# Nanobody side chains at an aromatic, acidic protein surface

Exposed aromatic rings favor close, water-excluding contact, while nearby charged groups need water or a polar partner. A binder has to accommodate both at this site on phosphatidylinositol-4-phosphate 5-kinase from Allomuricauda eckloniae, where strands bearing tryptophan, tyrosine and phenylalanine adjoin loops rich in aspartate and glutamate, with some basic residues among them.

Target sequence, possibly a single domain of the protein: MIQKQLKHKTAGEYLTFTNAKGSQMHYVGQVKNGKANGFGVAILSTGSRYVGDWKDNQRNGEGSFYWADGEYYTGHYVNDKRSGKGTYHWPNGEKFVGFWKDDERTGEGAFYGKKGDLVASGVWNHDELVVTNKP

Starting nanobody (VHH): QVQLQESGGGLVQAGGSLRLSCAASGSGLRFNPMGWYRQAPGKEREFVAAITFFGSAKYADSVKGRFTISRDNAKNTVYLQMNSLKPEDTAVYYCAVGDIPRGGRVYWGQGTQVTVSS

Backbone model:
Amino acid sequence: MIQKQLKHKTAGEYLTFTNAKGSQMHYVGQVKNGKANGFGVAILSTGSRYVGDWKDNQRNGEGSFYWADGEYYTGHYVNDKRSGKGTYHWPNGEKFVGFWKDDERTGEGAFYGKKGDLVASGVWNHDELVVTNKP
Amino acid sequence: QVQLQESGGGLVQAGGSLRLSCAASGSGLRFNPMGWYRQAPGKEREFVAAITFFGSAKYADSVKGRFTISRDNAKNTVYLQMNSLKPEDTAVYYCAVGDIPRGGRVYWGQGTQVTVSS
Repeated sequence: MIQKQLKHKTAGEYLTFTNAKGSQMHYVGQVKNGKANGFGVAILSTGSRYVGDWKDNQRNGEGSFYWADGEYYTGHYVNDKRSGKGTYHWPNGEKFVGFWKDDERTGEGAFYGKKGDLVASGVWNHDELVVTNKP
Repeated sequence: QVQLQESGGGLVQAGGSLRLSCAASGSGLRFNPMGWYRQAPGKEREFVAAITFFGSAKYADSVKGRFTISRDNAKNTVYLQMNSLKPEDTAVYYCAVGDIPRGGRVYWGQGTQVTVSS
């Protein structure tokens, strides 16, 4: 059981703010110095949602981001960018499990098809598979 | 090094059709979305359509119902079928590979001219 998520489940102040990319955020969660900081939930003007950790109005720590089209990412964030270990999900059940840096696949990772089958794995750099493992 | 080779552009009468193709060289980017942007003279490059490796397609509102994107993963090739063409579709069409249209790093082709005459 993840105690951090349970602690953040019911608390929050309401903020609105615009992120560096120009998206308007409707935030409910922990606040420090008038900014999202700690655990919180945001709905973006695009219809997308984020649930997770925040630092100074930026996604930072563990979180999940849901695009309006049903794609979503669960994993680590640093300063609004996917970084560290994370999994990207497509609506049909396909996924990428691996490492990220600055919103790009970087390091070890694998693509899985909708049946759970391994499609490709190896080492990634700037979203490019540069060393291919055998299936 | 990634290379994107567009083909299929040209001159066509309004109401006509064209099919664009873009083959990507044997790169590790084949698992990324592929798609098309266009740029008319004096305008900024704009998103047209994108398709994921798994076949999920997205379109700009201005082309929905007229354009169809598809891809052949075995050939690492993306296609844009353009029907019911209008003079407003006149532009250089650029093949793109990357986290499109969401953002991130994008690799671009040289572009192919599409001209729709009235």

Residues are numbered sequentially along each chain, without an antibody numbering scheme. Nothing here is measured: the structures are computed, and each effect on binding is a model's presumably reasonable estimate. Every mutant is made from, and compared with, the working design, the best one up to that point.

## The CDR3 arginines and the CDR1 edge

Methionine in place of the binder's Arg102 is predicted to impair binding greatly. The arginine lies against target Trp67 and forms salt bridges with target Asp69 and Glu71. Methionine keeps a long, flexible chain but offers these carboxylates no charge, which probably explains why the mutant cannot be placed reliably on the target.

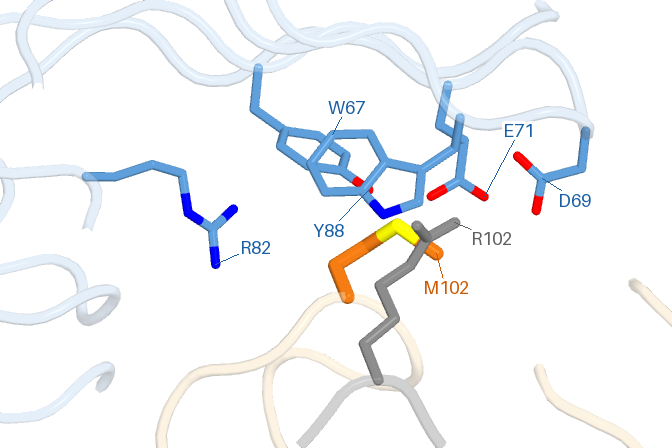
Methionine (orange) in place of binder Arg102 (gray), with target Trp67, Asp69, Glu71, Arg82 and Tyr88 in blue. Dashes in these pictures mark polar contacts in a single prediction; a bond that most other predictions lack is treated as absent in the text.

With aspartate in place of the binder's Asn32 and tyrosine in place of its Arg102, predicted affinity is much lower. The binding mode becomes uncertain. Asn32 touches target Asp127 and hydrogen-bonds to its backbone, so aspartate would put acid beside acid. Tyrosine could cover target Trp67 but cannot supply the salt bridges. Either edit could be responsible.

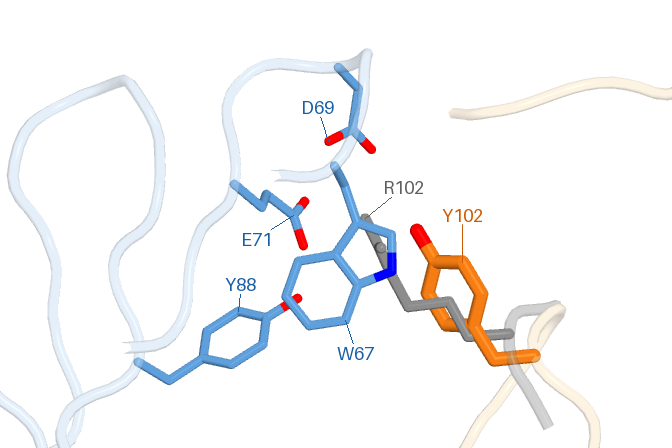
Tyrosine in place of binder Arg102, laid onto the earlier design's pose, with target Trp67, Asp69, Glu71 and Tyr88.

A mutant with phenylalanine in place of binder Gly28 and lysine in place of binder Asn32 is predicted to bind worse. Gly28 makes a main-chain hydrogen bond with target Leu129, which a bulky ring might disturb, and lysine may be too long to copy the asparagine's bond to target Asp127. With no dependable model of the complex, the two effects cannot be separated.

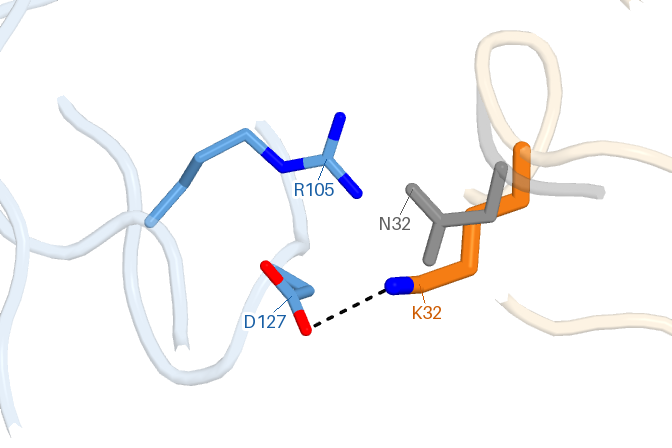
Lysine in place of binder Asn32, with target Arg105 and Asp127.

Lysine in place of the binder's Arg105 is predicted to diminish binding. The arginine forms a salt bridge with target Glu104 while resting against and hydrogen-bonding to target His126. Lysine preserves the charge, yet its complex is uncertain, suggesting that the flat guanidinium group and its spread of hydrogen-bond donors matter too.

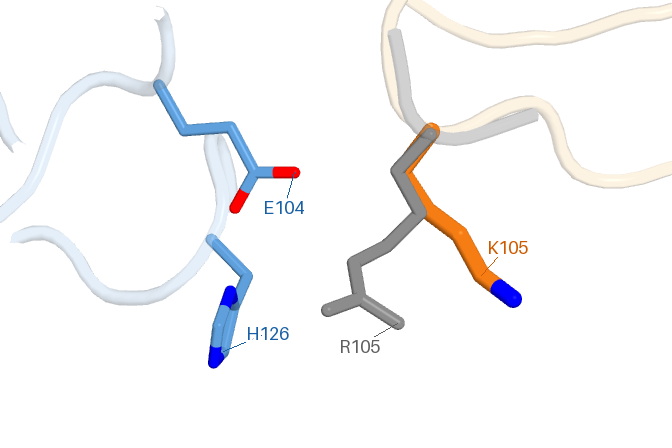
Lysine in place of binder Arg105, with target Glu104 and His126.

## CDR1 and the patch around target Trp124

Tyrosine in place of the binder's Phe31 is predicted to improve binding. Both rings nestle against target Phe111, Ala120, Trp124 and Leu129. The added hydroxyl may suit the patch's water-exposed rim, but no new contact accounts for the gain. This mutant becomes the working design.

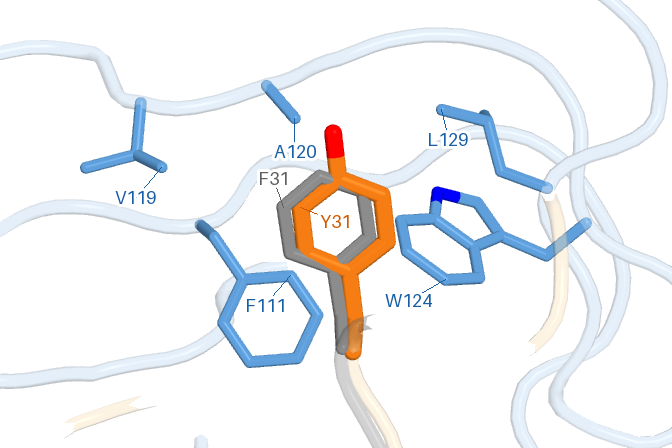
Tyrosine in place of binder Phe31, with target Phe111, Val119, Ala120, Trp124 and Leu129.

Aspartate in place of the binder's Asn32, now on its own, gives a much lower predicted affinity. In the working design the asparagine only grazes target Arg105 and Asp127, yet the mutant has no trustworthy placement. Aspartate is nearly the same shape, so the likely costs are the lost amide donor and a negative charge near target Asp127.

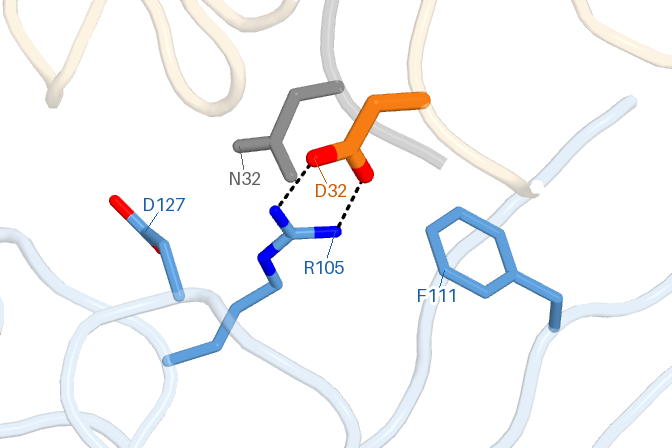
Aspartate in place of binder Asn32, with target Arg105, Phe111 and Asp127.

Putting aspartate in place of binder Tyr31 is predicted to diminish binding sharply. The model no longer settles on a complex. A short carboxylate presumably cannot cover the nonpolar surface around target Phe111 and Trp124 as the ring does, and it is costly to pull out of water.

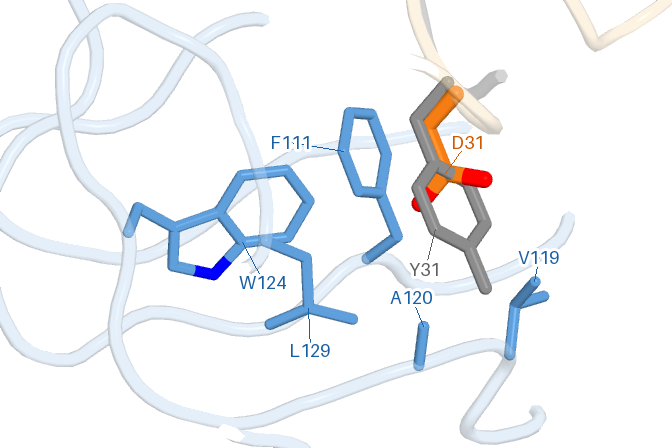
Aspartate in place of binder Tyr31, laid onto the earlier design's pose, with target Phe111, Val119, Ala120, Trp124 and Leu129.

## Contacts across the three loops

With valine in place of binder Phe53 and glutamate in place of binder Pro101, the nanobody is predicted to bind much better. Phe53 leans on target Val119, whereas valine finds no lasting partner. Pro101 has none either, but Glu101 makes a backbone hydrogen bond to target Trp67.

Elsewhere, binder Tyr31 and Arg102 gain backbone hydrogen bonds to target Arg105 and Arg82, respectively, and binder Arg105 settles against target Glu104. Salt bridges from binder Lys58 to target Glu71 and from binder Asp99 to target Arg82 disappear. Removing a large ring and a rigid proline may let the loops seat differently, though neither edit can be credited alone. Both enter the working design.

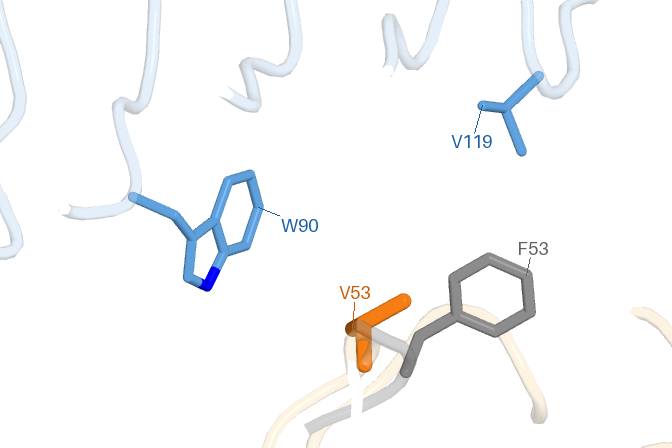
Valine in place of binder Phe53, with target Trp90 and Val119.

Glutamine in place of binder Leu29, together with aspartate in place of binder Tyr31, is predicted to impair binding severely. The leucine rests against target Glu128, and the tyrosine covers the nonpolar patch. The resulting complex is too uncertain to read. Since Asp31 alone already brings a large predicted loss, little can be learned about glutamine.

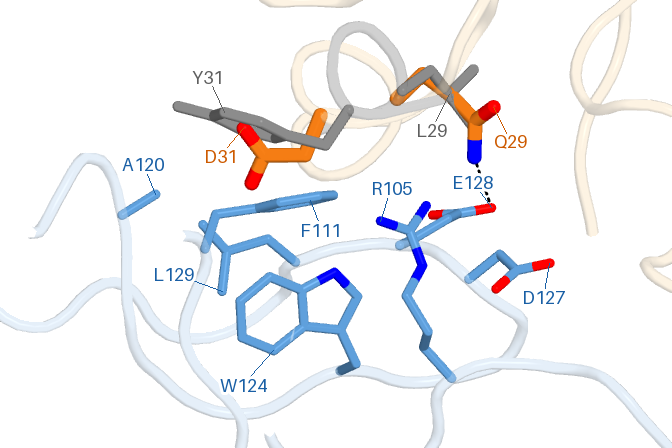
Glutamine in place of binder Leu29 and aspartate in place of binder Tyr31, with target residues including Phe111, Trp124, Glu128 and Leu129.

For glycine in place of binder Glu101 and lysine in place of binder Tyr107, predicted affinity is far lower. Glycine loses the backbone bond to target Trp67. Lysine trades the tyrosine's hydrogen bond to the backbone of target His126 for a salt bridge with target Glu128. Binder Gly28 loses its bond to target Leu129, and binder Arg105 lets go of target His126. The salt bridges of binder Lys58 and Asp99 return, but added ion pairs apparently do not make up for these closely fitted contacts.

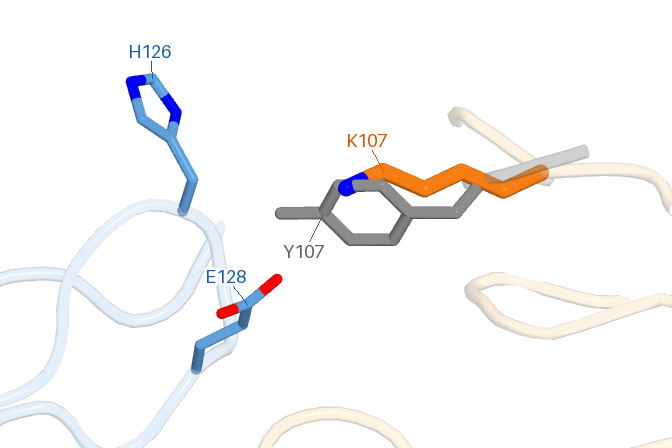
Lysine in place of binder Tyr107, with target His126 and Glu128.

## CDR3 and CDR1 near target Asp127

Leucine in place of the binder's Gly104 is predicted to bind worse. The glycine skims target Arg82, Asp103, Glu104 and Asp127, and leucine presses against Asp127. A greasy side chain probably suits this charged hollow poorly, and it may also restrict a turn that glycine makes easily.

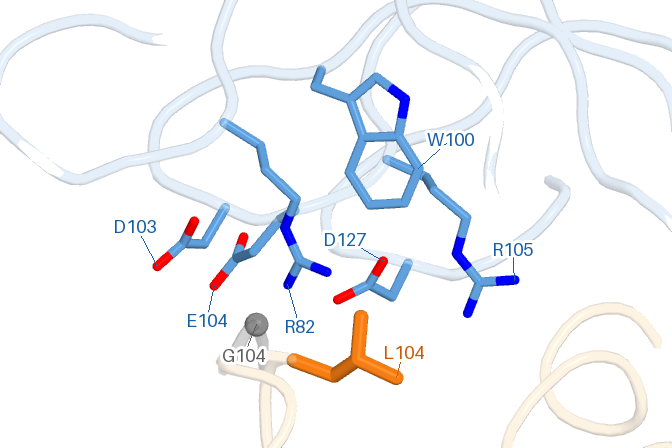
Leucine in place of binder Gly104, with target residues including Arg82, Asp103, Glu104 and Asp127.

Phenylalanine in place of binder Tyr31, paired with lysine in place of binder Glu101, lowers predicted affinity. The ring keeps most of its contacts but loses target Leu129. The backbone hydrogen bond at binder position 101 switches from target Trp67 to Lys21, and binder Arg105 no longer lies against target Asp127. The result agrees with the earlier preference for tyrosine, although the charge reversal may contribute.

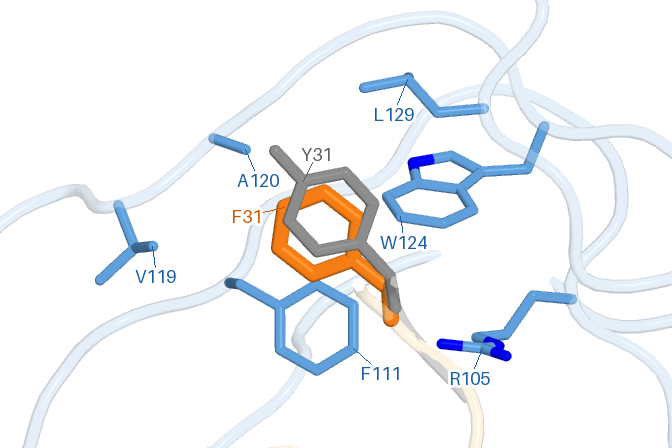
Phenylalanine in place of binder Tyr31, with target Arg105, Phe111, Val119, Ala120, Trp124 and Leu129.

Combining glycine in place of binder Asn32 with leucine in place of binder Gly104 is predicted to diminish binding greatly. By this stage Asn32 hydrogen-bonds to both target Arg105 and the backbone of target Asp127, and glycine has no side chain to do so. The complex becomes uncertain, and the drop exceeds that for Leu104 alone, suggesting that losing the amide adds a cost.

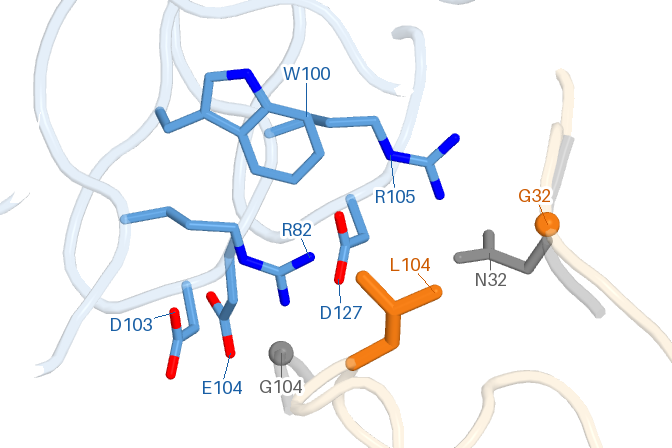
Glycine in place of binder Asn32 and leucine in place of binder Gly104, with target residues including Arg82, Glu104, Arg105 and Asp127.

## The surface around target Trp90 and Arg105

Tyrosine in place of binder Leu29 and glutamate in place of binder Val53 are together predicted to impair binding. Tyrosine keeps the contact with target Glu128 and adds a hydrogen bond to it. Glutamate, unlike valine, reaches target Trp90 and forms a salt bridge with target Arg105. However, binder Arg102 leaves target Trp67, and binder Arg105 loses its hold on target Asp127 while gaining a backbone bond to target Glu104. The local gains seem to come at the expense of CDR3.

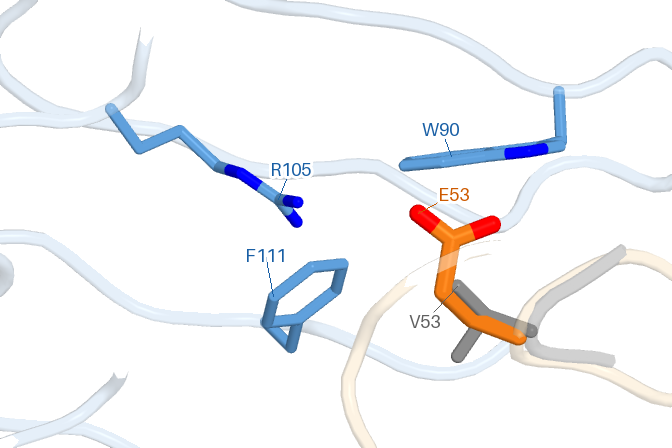
Glutamate in place of binder Val53, with target Trp90, Arg105 and Phe111.

Isoleucine in place of the binder's Phe54 is predicted to boost binding. Phenylalanine touches target Trp90, Glu94 and Phe111, while isoleucine keeps Trp90 and turns toward target Pro91 and Asn92. Binder Val53 now meets Trp90 too. The smaller, branched side chain may let CDR2 fit more snugly, outweighing the loss of binder Tyr31's contact with target Leu129 and binder Glu101's bond to target Trp67. The working design takes this edit.

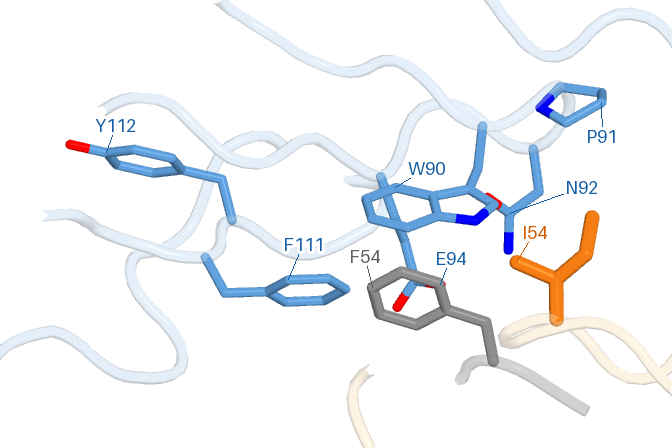
Isoleucine in place of binder Phe54, with target residues including Trp90, Pro91, Asn92, Glu94 and Phe111.

A mutant carrying arginine in place of binder Tyr31 and threonine in place of binder Arg105 is predicted to bind far worse. No reliable arrangement emerges. One edit puts a charge where a ring meets target Phe111 and Trp124, and the other leaves a side chain probably too short to span target Glu104, His126 and Asp127. Their shares of the loss are unknown.

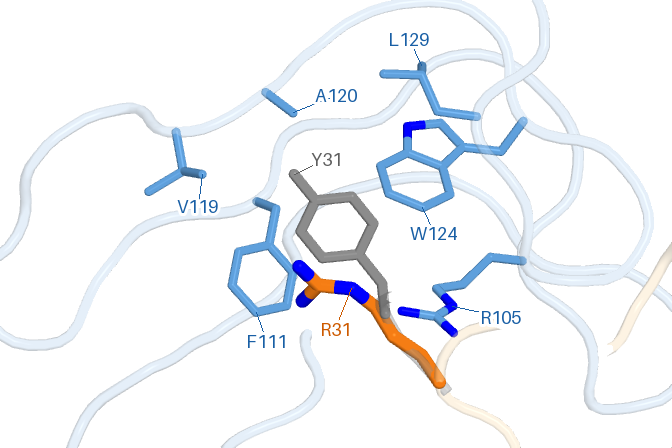
Arginine in place of binder Tyr31, with target Arg105, Phe111, Val119, Ala120, Trp124 and Leu129.

With arginine in place of the binder's Gly103, predicted affinity is lower. Glycine only brushes target Lys21, Arg82 and Asp103. Arginine gains a salt bridge with target Asp127 but sits close to target Arg82 and Arg105, which likely repel it. Binder Val2 and Ser27 pick up contacts with target Glu128 and Leu129, while binder Leu29 and Gly28 lose theirs, and binder Arg102 loses a hydrogen bond to target Tyr88.

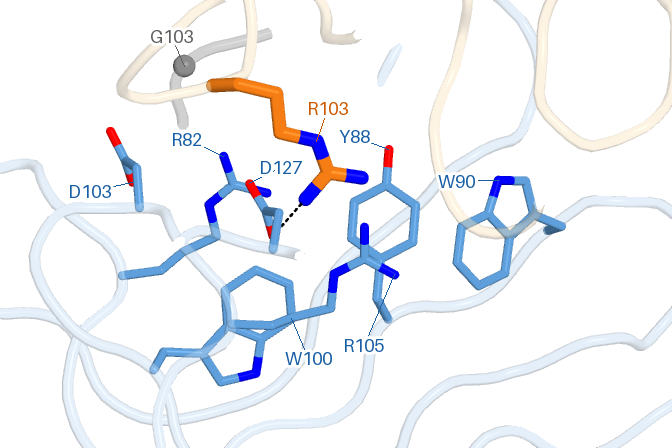
Arginine in place of binder Gly103, with target residues including Arg82, Tyr88, Arg105 and Asp127.

## What the predictions favor at this site

The best design overall carries Tyr31, Val53, Ile54 and Glu101. It is predicted to bind much better than the starting nanobody, and its interface is modelled with confidence.

Final sequence: QVQLQESGGGLVQAGGSLRLSCAASGSGLRYNPMGWYRQAPGKEREFVAAITVIGSAKYADSVKGRFTISRDNAKNTVYLQMNSLKPEDTAVYYCAVGDIERGGRVYWGQGTQVTVSS

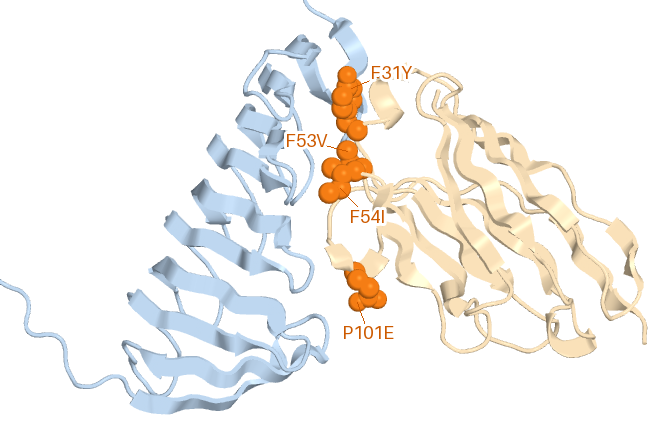
The whole final complex, with the target pale blue, the binder pale orange and the side chains that differ from the start as orange spheres.

The predictions favor arginine at two positions in the binder's CDR3. Arg102 lies on target Trp67 and reaches Asp69, Glu71 and Tyr88, while Arg105 engages target Glu104, His126 and Asp127 in a way lysine seems unable to match. In CDR1, they favor an aromatic ring at 31, preferably tyrosine, against target Phe111 and Trp124, and a neutral amide at 32 between target Arg105 and Asp127. In CDR2, compact branched side chains suit target Trp90, with direct evidence for Ile54 and only joint evidence for Val53 and Glu101. Binder Gly28, Leu29 and Tyr107 support the interface along target His126 to Leu129, though none is tested alone.

The predictions argue against charge at binder positions 31 and 32, replacing either CDR3 arginine, and adding bulk at binder Gly103 or Gly104. A new salt bridge is a poor guide here, since several mutants that gain one also lose existing contacts and have lower predicted affinity.